# Reading a nanobody interface, edit by edit, against an A/B barrel protein

The target is a stress-response A/B barrel domain-containing protein from Pseudomonadota, and the binder is a nanobody (VHH).

Target sequence: MLKHIVMWKLKEHAEGADKASNAQKLKVMLDACSALVPGILKFEVALAQPGLEATYDVILYAEFASREVLDAYQEHPDHIKIKPFVGAIREARQCMDYEI

Starting binder: EVQLVESGGGVVQPGGSLRLSCAASGFISNVRISYWYRQAAGIERELIAYINSRGVTNYVDSVKGRFTISRDNSENTMYLQMNSLRAEDTGLYYCARVVLLGIEADGDPNYKAHWGQGTLVTVSS

A model of the two together, with the target as the first chain:
């Protein structure tokens, strides 16, 4: 089982909107990708919450049945479709994939 | 720039077979994964199969054992062999092929999807 963690720090203003609006849009777009291919086992998207420590603005935590499932998810046309928007609004991206 | 053209659709009786082709109109390289989709009237499109750059295939349960995806790298053509066709297989069949354009500075891959316009398959008795 492969774990996939991505964190984004967003620009204060991008794509005609502020950070809070863009974080909500990103969550909606990512949630729409939660079942693109068979073998996505867990798919969580969360925003930084008041009262909890967060140095980044949005997190994706996902679990995939295999490396091939992760690759098919990342390469899926509907996932590709959101990447221009994600790239335009993000200031930084961190990613870690691991198996345990 | 590159366009995909599907062919091989038509009318067939239940239990029959069809072979669909998806050919690129020009040169295509760095293909990571290729898909077949179908869309019946009034229903959202459905992923039915894919094949990745290493030849690994996957199928949805409704077509597993009846459909086979393959490709011919020398022609940049992808195929869908459909056997034991059923009325529920009726729909517009179209392909997508995804290429790697490059890798961003933060290691994030940049992909591009190419889509075909579709070929109609009708299974009727």
């Amino acid at each position: 089982m492969l774990k996939h963690i991505v964190m984004w720090k967003l620009k204060e203003h991008a794509e005609g909107a502020d950070k809070a609006s863009n974080a909500q849009k990103l969550k909606v777009m990512l949630d729409a990708c939660s079942a693109l291919v068979p073998g996505i086992l867990k798919f969580e998207v969360a925003l930084a919450q008041p009262g909890l420590e967060a140095t980044y603005d949005v997190i994706l935590y996902a679990e995939f049945a295999s490396r091939e499932v992760l690759d098919a998810y990342q390469e899926h046309p509907d996932h590709i479709k959101i990447k221009p928007f994600v790239g335009a609004i993000r200031e930084a991206r961190q990613c870690m994939d691991y198996e345990i | 720039e590159v366009q995909l053209v599907e062919s091989g659709g038509g009318v067939v009786q239940p239990g029959g077979s069809l072979r669909l082709s998806c050919a690129a109109s020009g040169f295509i390289s760095n293909v990571r994964i290729s898909y077949w989709y179908r869309q019946a009237a009034g229903i959202e499109r459905e992923l039915i199969a894919y094949i990745n750059s290493r030849g690994v295939t996957n199928y949805v349960d409704s077509v597993k054992g009846r459909f086979t995806i393959s490709r011919d790298n020398s022609e940049n053509t992808m195929y869908l062999q459909m056997n034991s066709l059923r009325a529920e297989d009726t729909g517009l069949y179209y392909c997508a092929r995804v290429v790697l354009l490059g890798i961003e500075a933060d290691g994030d891959p940049n992909y591009k999807a190419h889509w075909g316009q579709g070929t109609l398959v009708t299974v009727s008795s």

The site is mostly helical. On the target, A72, H76, P77 and I80 offer a surface for packing, accompanied by acidic E68, E75 and D78 and basic K83 and R90. A separate target loop supplies V37 and P38.

Every outcome here comes from a prediction, and the structures too are computed rather than measured. Residues are numbered sequentially along each chain, without an antibody numbering scheme. Each step edits the parent, meaning the best design so far, and is compared with it.

## Step 1: A113V

Does the A113V variant bind more poorly than the parent?

Result: No, it is predicted to bind more strongly.

In the binder's CDR3, alanine touches target P77. Valine keeps that contact and also reaches target I80, while binder V98 loses touch with target E75. A little more hydrocarbon probably covers this nonpolar patch better. A113V is carried forward.

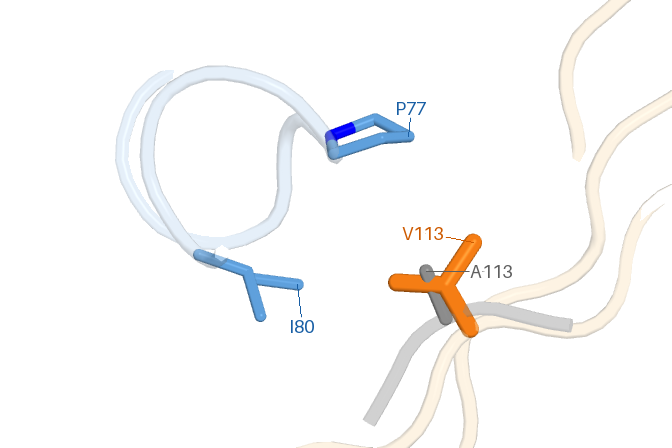
A113V beside target P77 and I80, with the old side chain in gray, the new one in orange and target residues in blue. Each close-up shows one of several predicted models, with close polar atoms joined by dashes; the discussion ignores those that don't recur across predictions.

## Step 2: V98W

What does V98W do to complex formation?

Result: Complex formation is predicted to be strongly disfavored.

Binder V98, in CDR3, rests against target P77 and I80. With tryptophan there, the binder cannot be placed reliably, so there are no new contacts to read. The large ring may simply not fit. Valine stays.

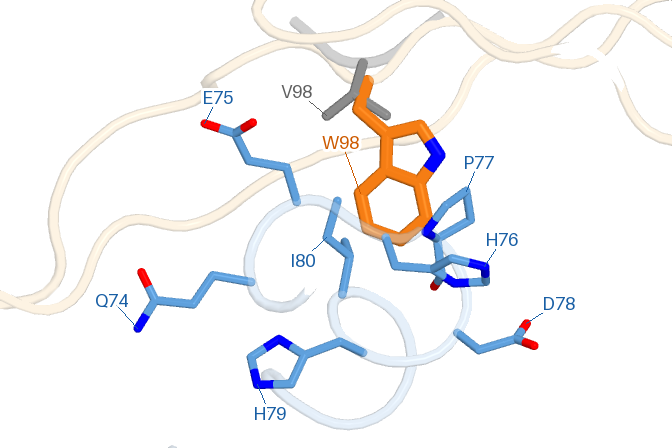
V98W laid onto the parent's pose, with target residues Q74 through I80.

## Step 3: N58W/P109D

Does N58W/P109D make the binder less effective?

Result: Yes, it is predicted to be less effective.

In CDR2, tryptophan still touches target P38 but gives up asparagine's hydrogen bond to its backbone. In CDR3, aspartate only grazes target K83, which the proline's backbone hydrogen-bonds in the parent. Binder D108 gains a salt bridge to target R93, but binder L47 and Y50 leave target V37. Either edit could be responsible, and neither is kept.

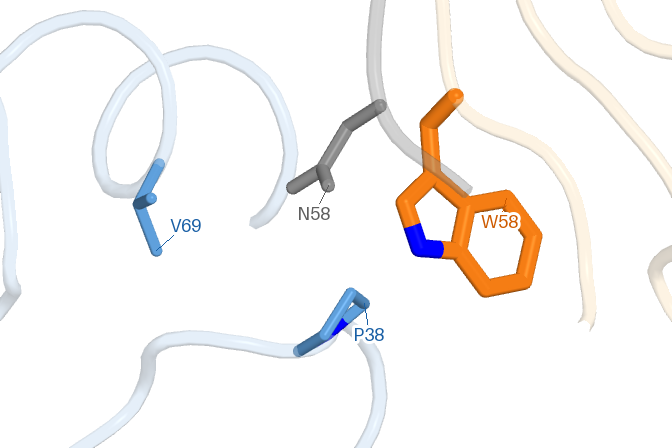
N58W with target P38 and V69.

## Step 4: N52H

Does N52H do anything to binding?

Result: Yes, it weakens predicted binding.

Binder N52, in CDR2, hardly reaches target E68. Histidine lies against target E68 and D71 and hydrogen-bonds to the latter. Other contacts appear too, but binder N58 loses its bond to the target P38 backbone. That loss may outweigh the gains, though the contacts do not settle it. The parent stands.

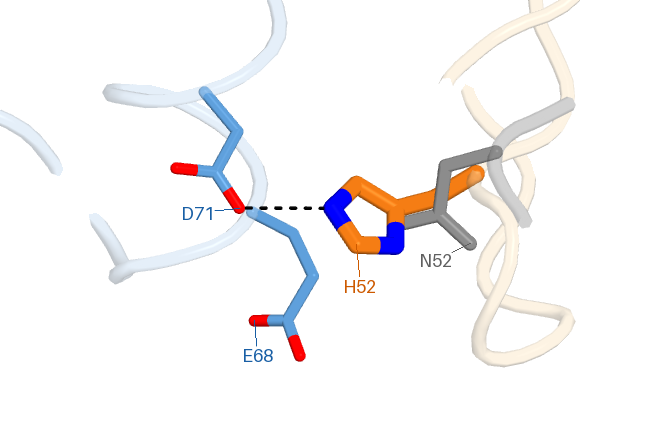
N52H with target E68 and D71.

## Step 5: V56N/D108E

True or false: would V56N/D108E impair recognition of the target?

Result: False; recognition is predicted to improve.

Binder position 56, in CDR2, still touches target E68, and position 108, in CDR3, still forms salt bridges with target K83 and R90. Around them, binder Y50 gains packing and a hydrogen bond with target E68, while binder R54 loses its salt bridge there. Binder P109 also loses its backbone bond to target K83.

Polar asparagine may suit an acidic neighbor, and glutamate may reach the basic residues more easily, but their effects cannot be separated. Both edits are carried forward.

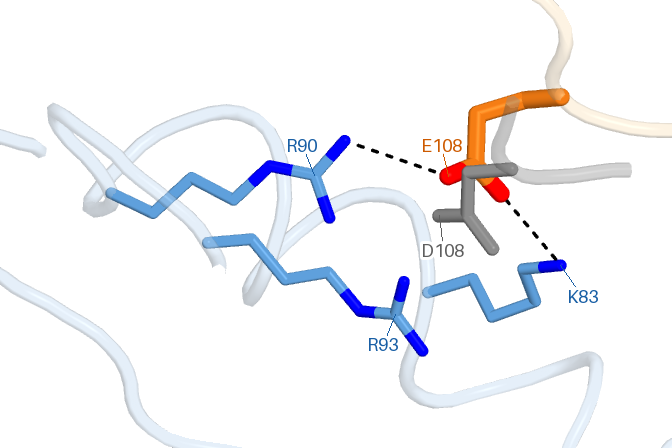
D108E with target K83, R90 and R93.

## Step 6: E104D

Would skipping E104D mean missing a better binder?

Result: No, it is predicted to bind about the same.

Neither acid at this CDR3 position makes a lasting contact with the target, which probably explains why shortening it matters so little. The parent keeps glutamate.

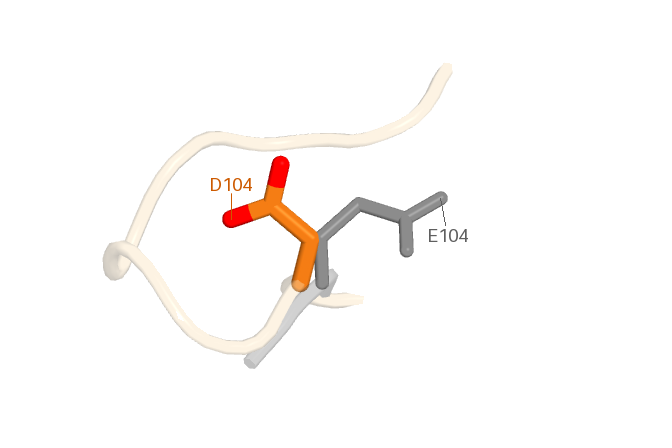
E104D, with no target residue close enough to draw.

## Step 7: N56T/V113A

Is N56T/V113A a poorer binder than the parent?

Result: Yes, its predicted binding is far poorer.

Threonine still touches target E68, and alanine still touches target P77. However, binder Y50 lets go of target E68 as the salt bridge from binder R54 returns. Step 1 suggests that going back to alanine costs something, but threonine's share is unknown. Neither edit is kept.

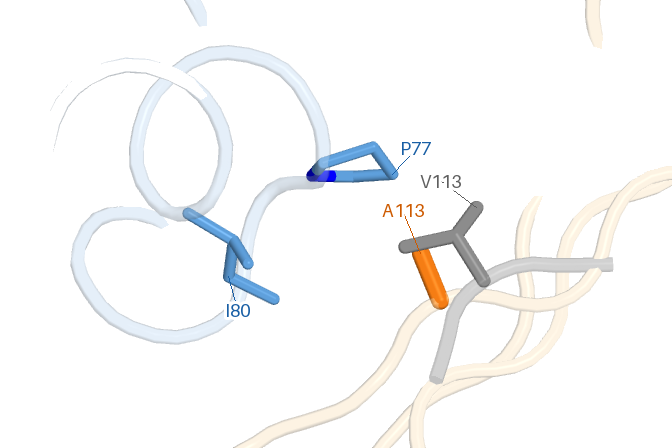
V113A with target P77 and I80.

## Step 8: I33F/N56T

How does I33F/N56T affect complex formation?

Result: Complex formation is predicted to be disfavored.

In CDR1, isoleucine touches target A72, whereas phenylalanine spreads across target D71, A72 and E75. Threonine remains against target E68. Meanwhile, binder Y35 loses its bond to the target H76 backbone, and binder L47 leaves target P38. The larger ring may displace its neighbors, although threonine could also contribute. The parent is unchanged.

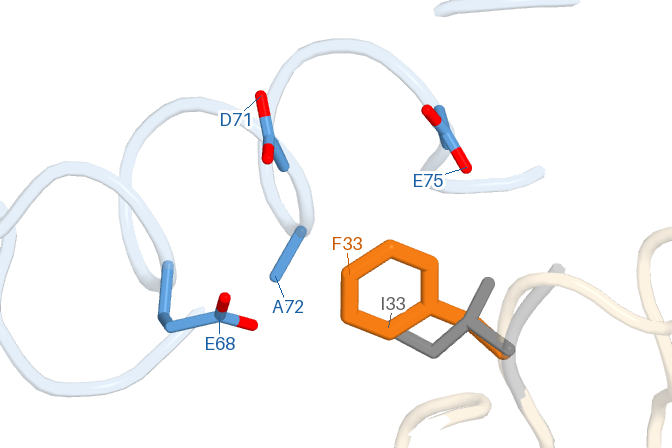
I33F with target E68, D71, A72 and E75.

## Step 9: Y35K

Does Y35K render the binder less effective?

Result: Yes, it is predicted to be far less effective.

Binder Y35, in CDR1, lays its ring against target H76 and P77 and hydrogen-bonds to the backbone of target A72 and H76. The lysine variant has no dependable pose. A flexible, charged chain is probably a poor substitute for a ring on this surface. The edit is set aside.

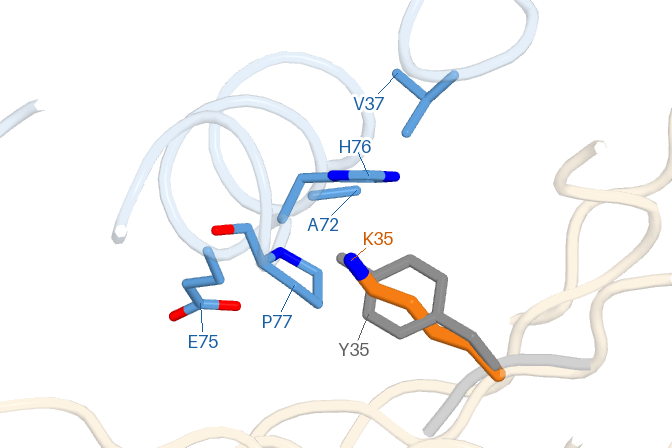
Y35K laid onto the parent's pose, with target V37, A72, E75, H76 and P77.

## Step 10: N58M

Does N58M change binding?

Result: Yes, binding is predicted to weaken.

Like tryptophan in step 3, methionine touches target P38 without making asparagine's hydrogen bond to the backbone. Binder Y50 also parts from target E68, and new polar contacts elsewhere apparently fail to compensate. This lone edit strengthens the inference that the asparagine's bond is useful. Binder N58 stays.

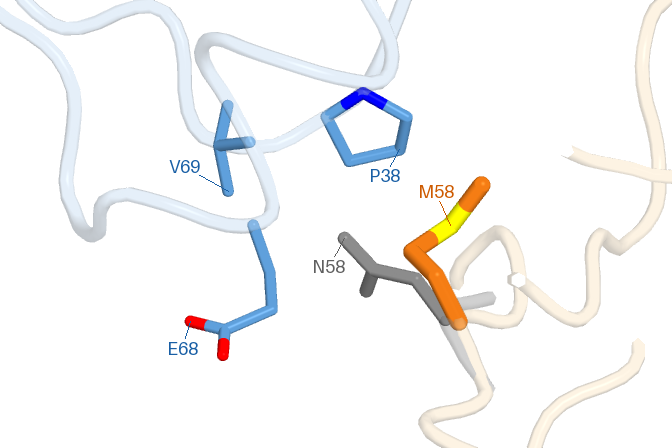
N58M with target P38, E68 and V69.

## Step 11: N56S

True or false: would N56S impair recognition?

Result: True; recognition is predicted to suffer.

Asparagine sits against target E68, but the shorter serine only brushes it. As in steps 7 and 10, binder R54 pairs with target E68 while binder Y50 loses it. The arrangement with tyrosine seems preferable to the one with the salt bridge. Binder N56 stays.

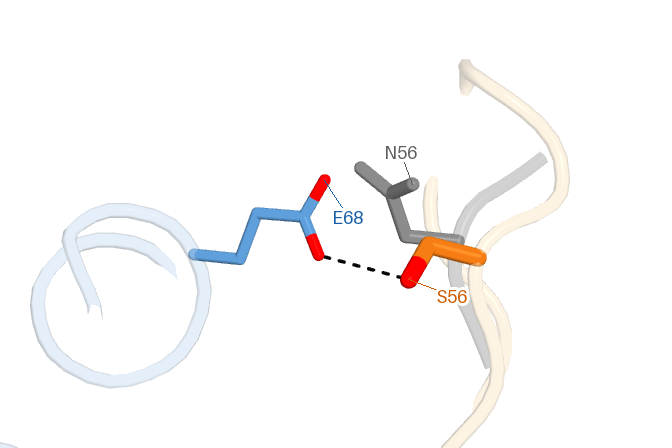
N56S with target E68.

## Step 12: V98Q/P109Y

Would leaving out V98Q/P109Y mean missing a better binder?

Result: No, predicted binding declines sharply.

In the parent, V98 contacts target P77 and I80, while P109 scarcely meets target K83. The variant finds no convincing placement. Putting polar glutamine against a nonpolar patch is a plausible cause, but replacing proline could also reshape CDR3. Neither edit is kept.

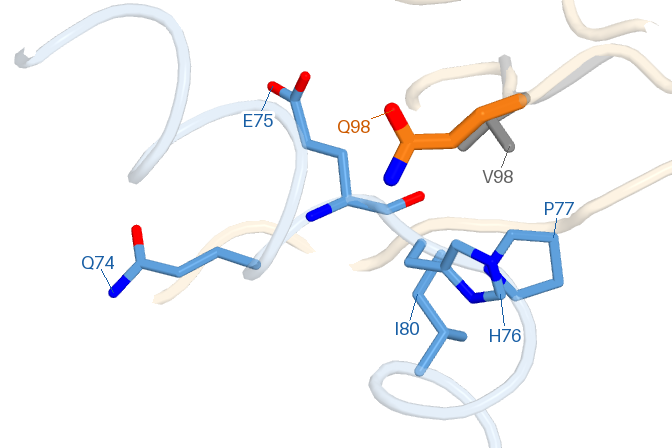
V98Q laid onto the parent's pose, with target Q74, E75, H76, P77 and I80.

## Step 13: I33V

Does the I33V variant bind more poorly than the parent?

Result: Yes, far more poorly, according to the prediction.

Binder I33 rests on target A72. Valine is only one carbon smaller, yet the modelled complex becomes unreliable. Isoleucine's extra reach may be needed to meet such a small partner, but that contact does not explain so large a drop. Isoleucine stays.

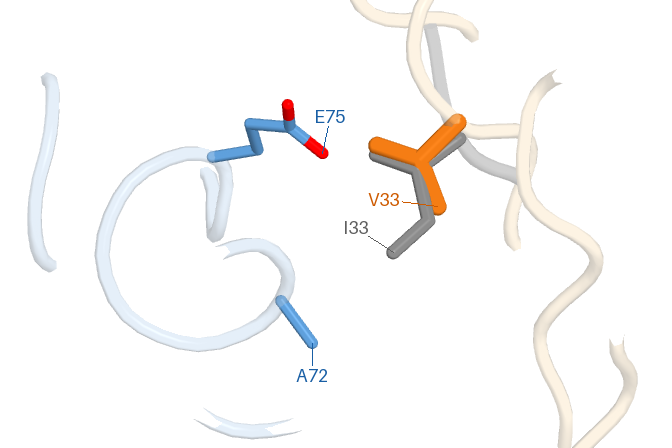
I33V with target A72 and E75.

## Step 14: V113Y

What happens to complex formation with V113Y?

Result: It is predicted to be strongly disfavored.

In this parent, V113 touches target P77, and tyrosine extends to target I80 and K81 as well. Over in CDR2, however, binder Y50 loses target E68 and binder N58 loses its bond to target P38. The bulky ring may shift the whole nanobody, gaining local contact at the expense of the overall fit. Valine stays.

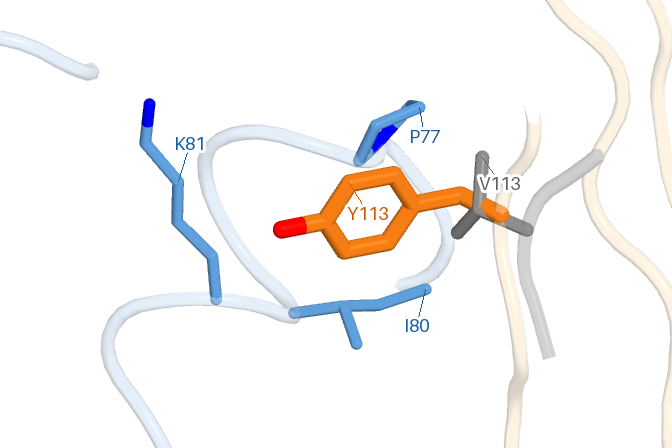
V113Y with target P77, I80 and K81.

## Step 15: Y35F

Does Y35F make the binder less effective?

Result: No, it is predicted to be more effective.

Removing the hydroxyl preserves the ring's packing against target H76 and P77 and removes the hydrogen bonds to the target backbone. Binder R32 also loses packing with target E75, as does binder L47 with target P38.

These losses do not explain an improvement. One possibility is that stripping water from the hydroxyl costs more than its bonds repay. Y35F is carried forward.

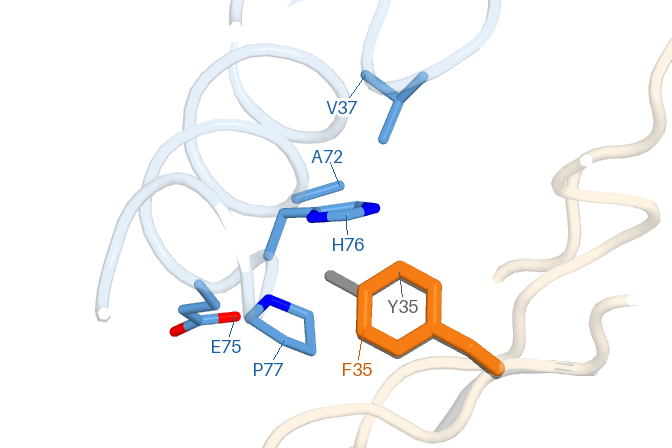
Y35F with target V37, A72, E75, H76 and P77.

## Step 16: F35R

Does F35R have any effect on binding?

Result: Yes, it greatly weakens predicted binding.

Arginine replaces the ring lying against target H76 and P77, and no trustworthy pose remains. Together with lysine in step 9, this suggests that the position rejects long, positive side chains, even with acidic target E75 nearby. Phenylalanine stays.

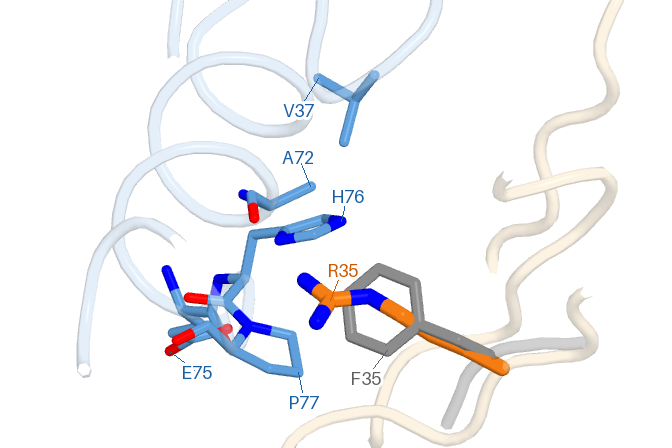
F35R laid onto the parent's pose, with target V37, A72, E75, H76 and P77.

## Step 17: E108S/V113F

True or false: would E108S/V113F impair recognition?

Result: True; recognition is predicted to be severely impaired.

Serine gives up glutamate's salt bridges to target K83 and R90, leaving only a faint touch on the latter. Phenylalanine adds target K81 to valine's contacts with P77 and I80, while binder R45 loses its salt bridge to target D78. Lost charge and added bulk are both plausible causes, the second echoing step 14. Neither edit is kept.

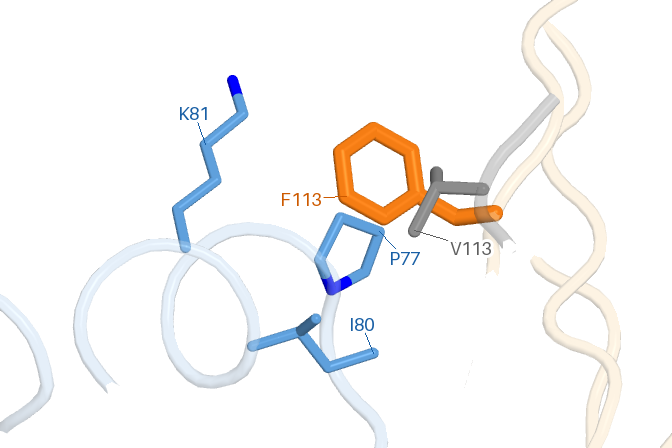
V113F with target P77, I80 and K81.

## Step 18: F35L/Y111V

Would passing over F35L/Y111V mean missing a better binder?

Result: No, binding is predicted to fall steeply.

Binder F35 covers target H76 and P77, and binder Y111, in CDR3, covers target E75 and I80. With smaller, branched side chains in their place, the binder's position becomes uncertain. Broad aromatic surfaces may matter here, though the pair does not reveal which ring is missed more. Both rings stay.

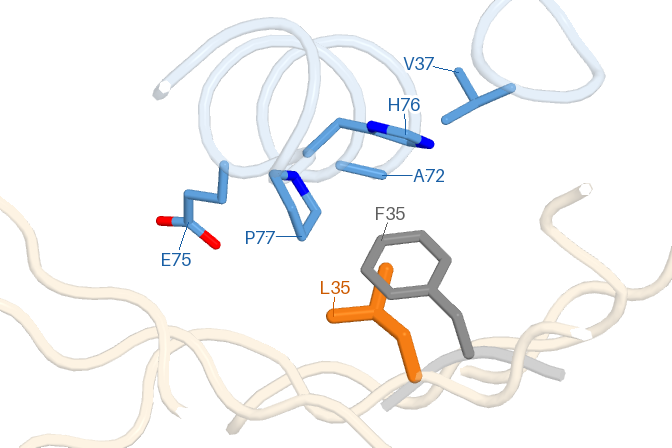
F35L with target V37, A72, E75, H76 and P77.

## Step 19: Y59F

Is Y59F a poorer binder than the parent?

Result: No, predicted binding is comparable.

Either ring at this CDR2 position only skims target P38. The same hydroxyl removal that helps at binder position 35 is neutral here, probably because this residue lies at the rim of the interface. The parent keeps tyrosine.

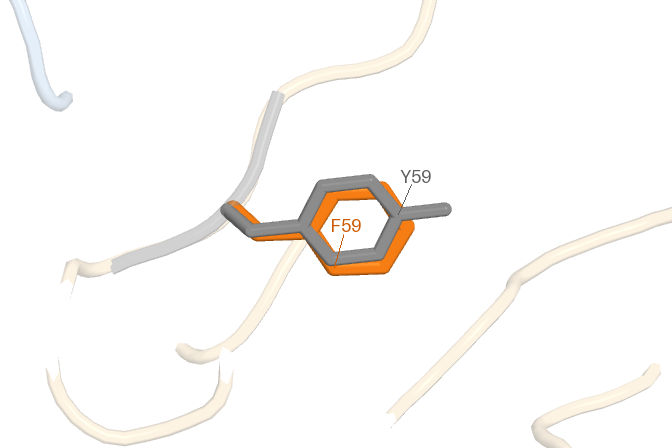
Y59F, with no target residue close enough to draw.

## The best design

The top-ranked design is the one from step 15. It carries Y35F/V56N/D108E/A113V and is predicted to bind far better than the start, with a confidently modelled interface.

Final binder: EVQLVESGGGVVQPGGSLRLSCAASGFISNVRISFWYRQAAGIERELIAYINSRGNTNYVDSVKGRFTISRDNSENTMYLQMNSLRAEDTGLYYCARVVLLGIEADGEPNYKVHWGQGTLVTVSS

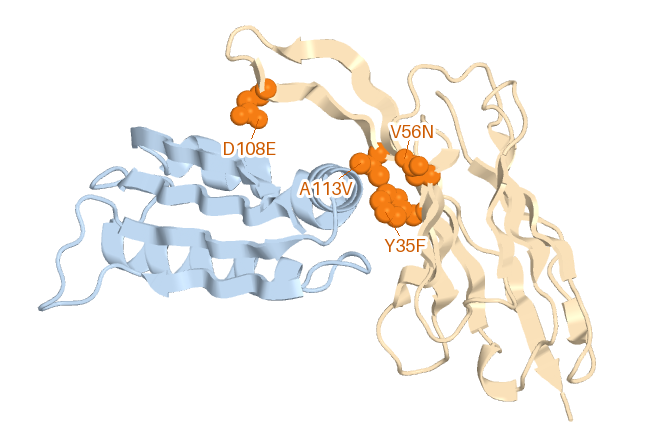
The whole final complex, with the target in pale blue, the binder in pale orange and the side chains that differ from the start as orange spheres.

## What this target wants from a binder

The predictions favor closely fitted, nonpolar packing around target H76, P77 and I80. Phenylalanine is the best residue tried at binder position 35, and compact valine is the best at 98 and 113. Binder Y37, Y111 and W115 complete that surface, although none is edited alone. Beside target A72, isoleucine is favored at binder position 33.

Around this core, the favored design makes specific polar contacts. Binder N58 hydrogen-bonds to the target P38 backbone, binder Y50 and N56 meet target E68, and acidic binder E108 pairs with target K83 and R90. Binder R32 and R45 supply positive partners for target E75 and D78, respectively.

The predictions argue against positive charge at binder position 35, large rings at 98 or 113, shorter side chains at 33 or 56, and hydrophobic replacements at 58. Conservative edits at binder positions 59 and 104 make little difference. Extra contacts alone are a poor guide, because a side chain that touches more of the target can come with a worse predicted fit across the rest of the interface.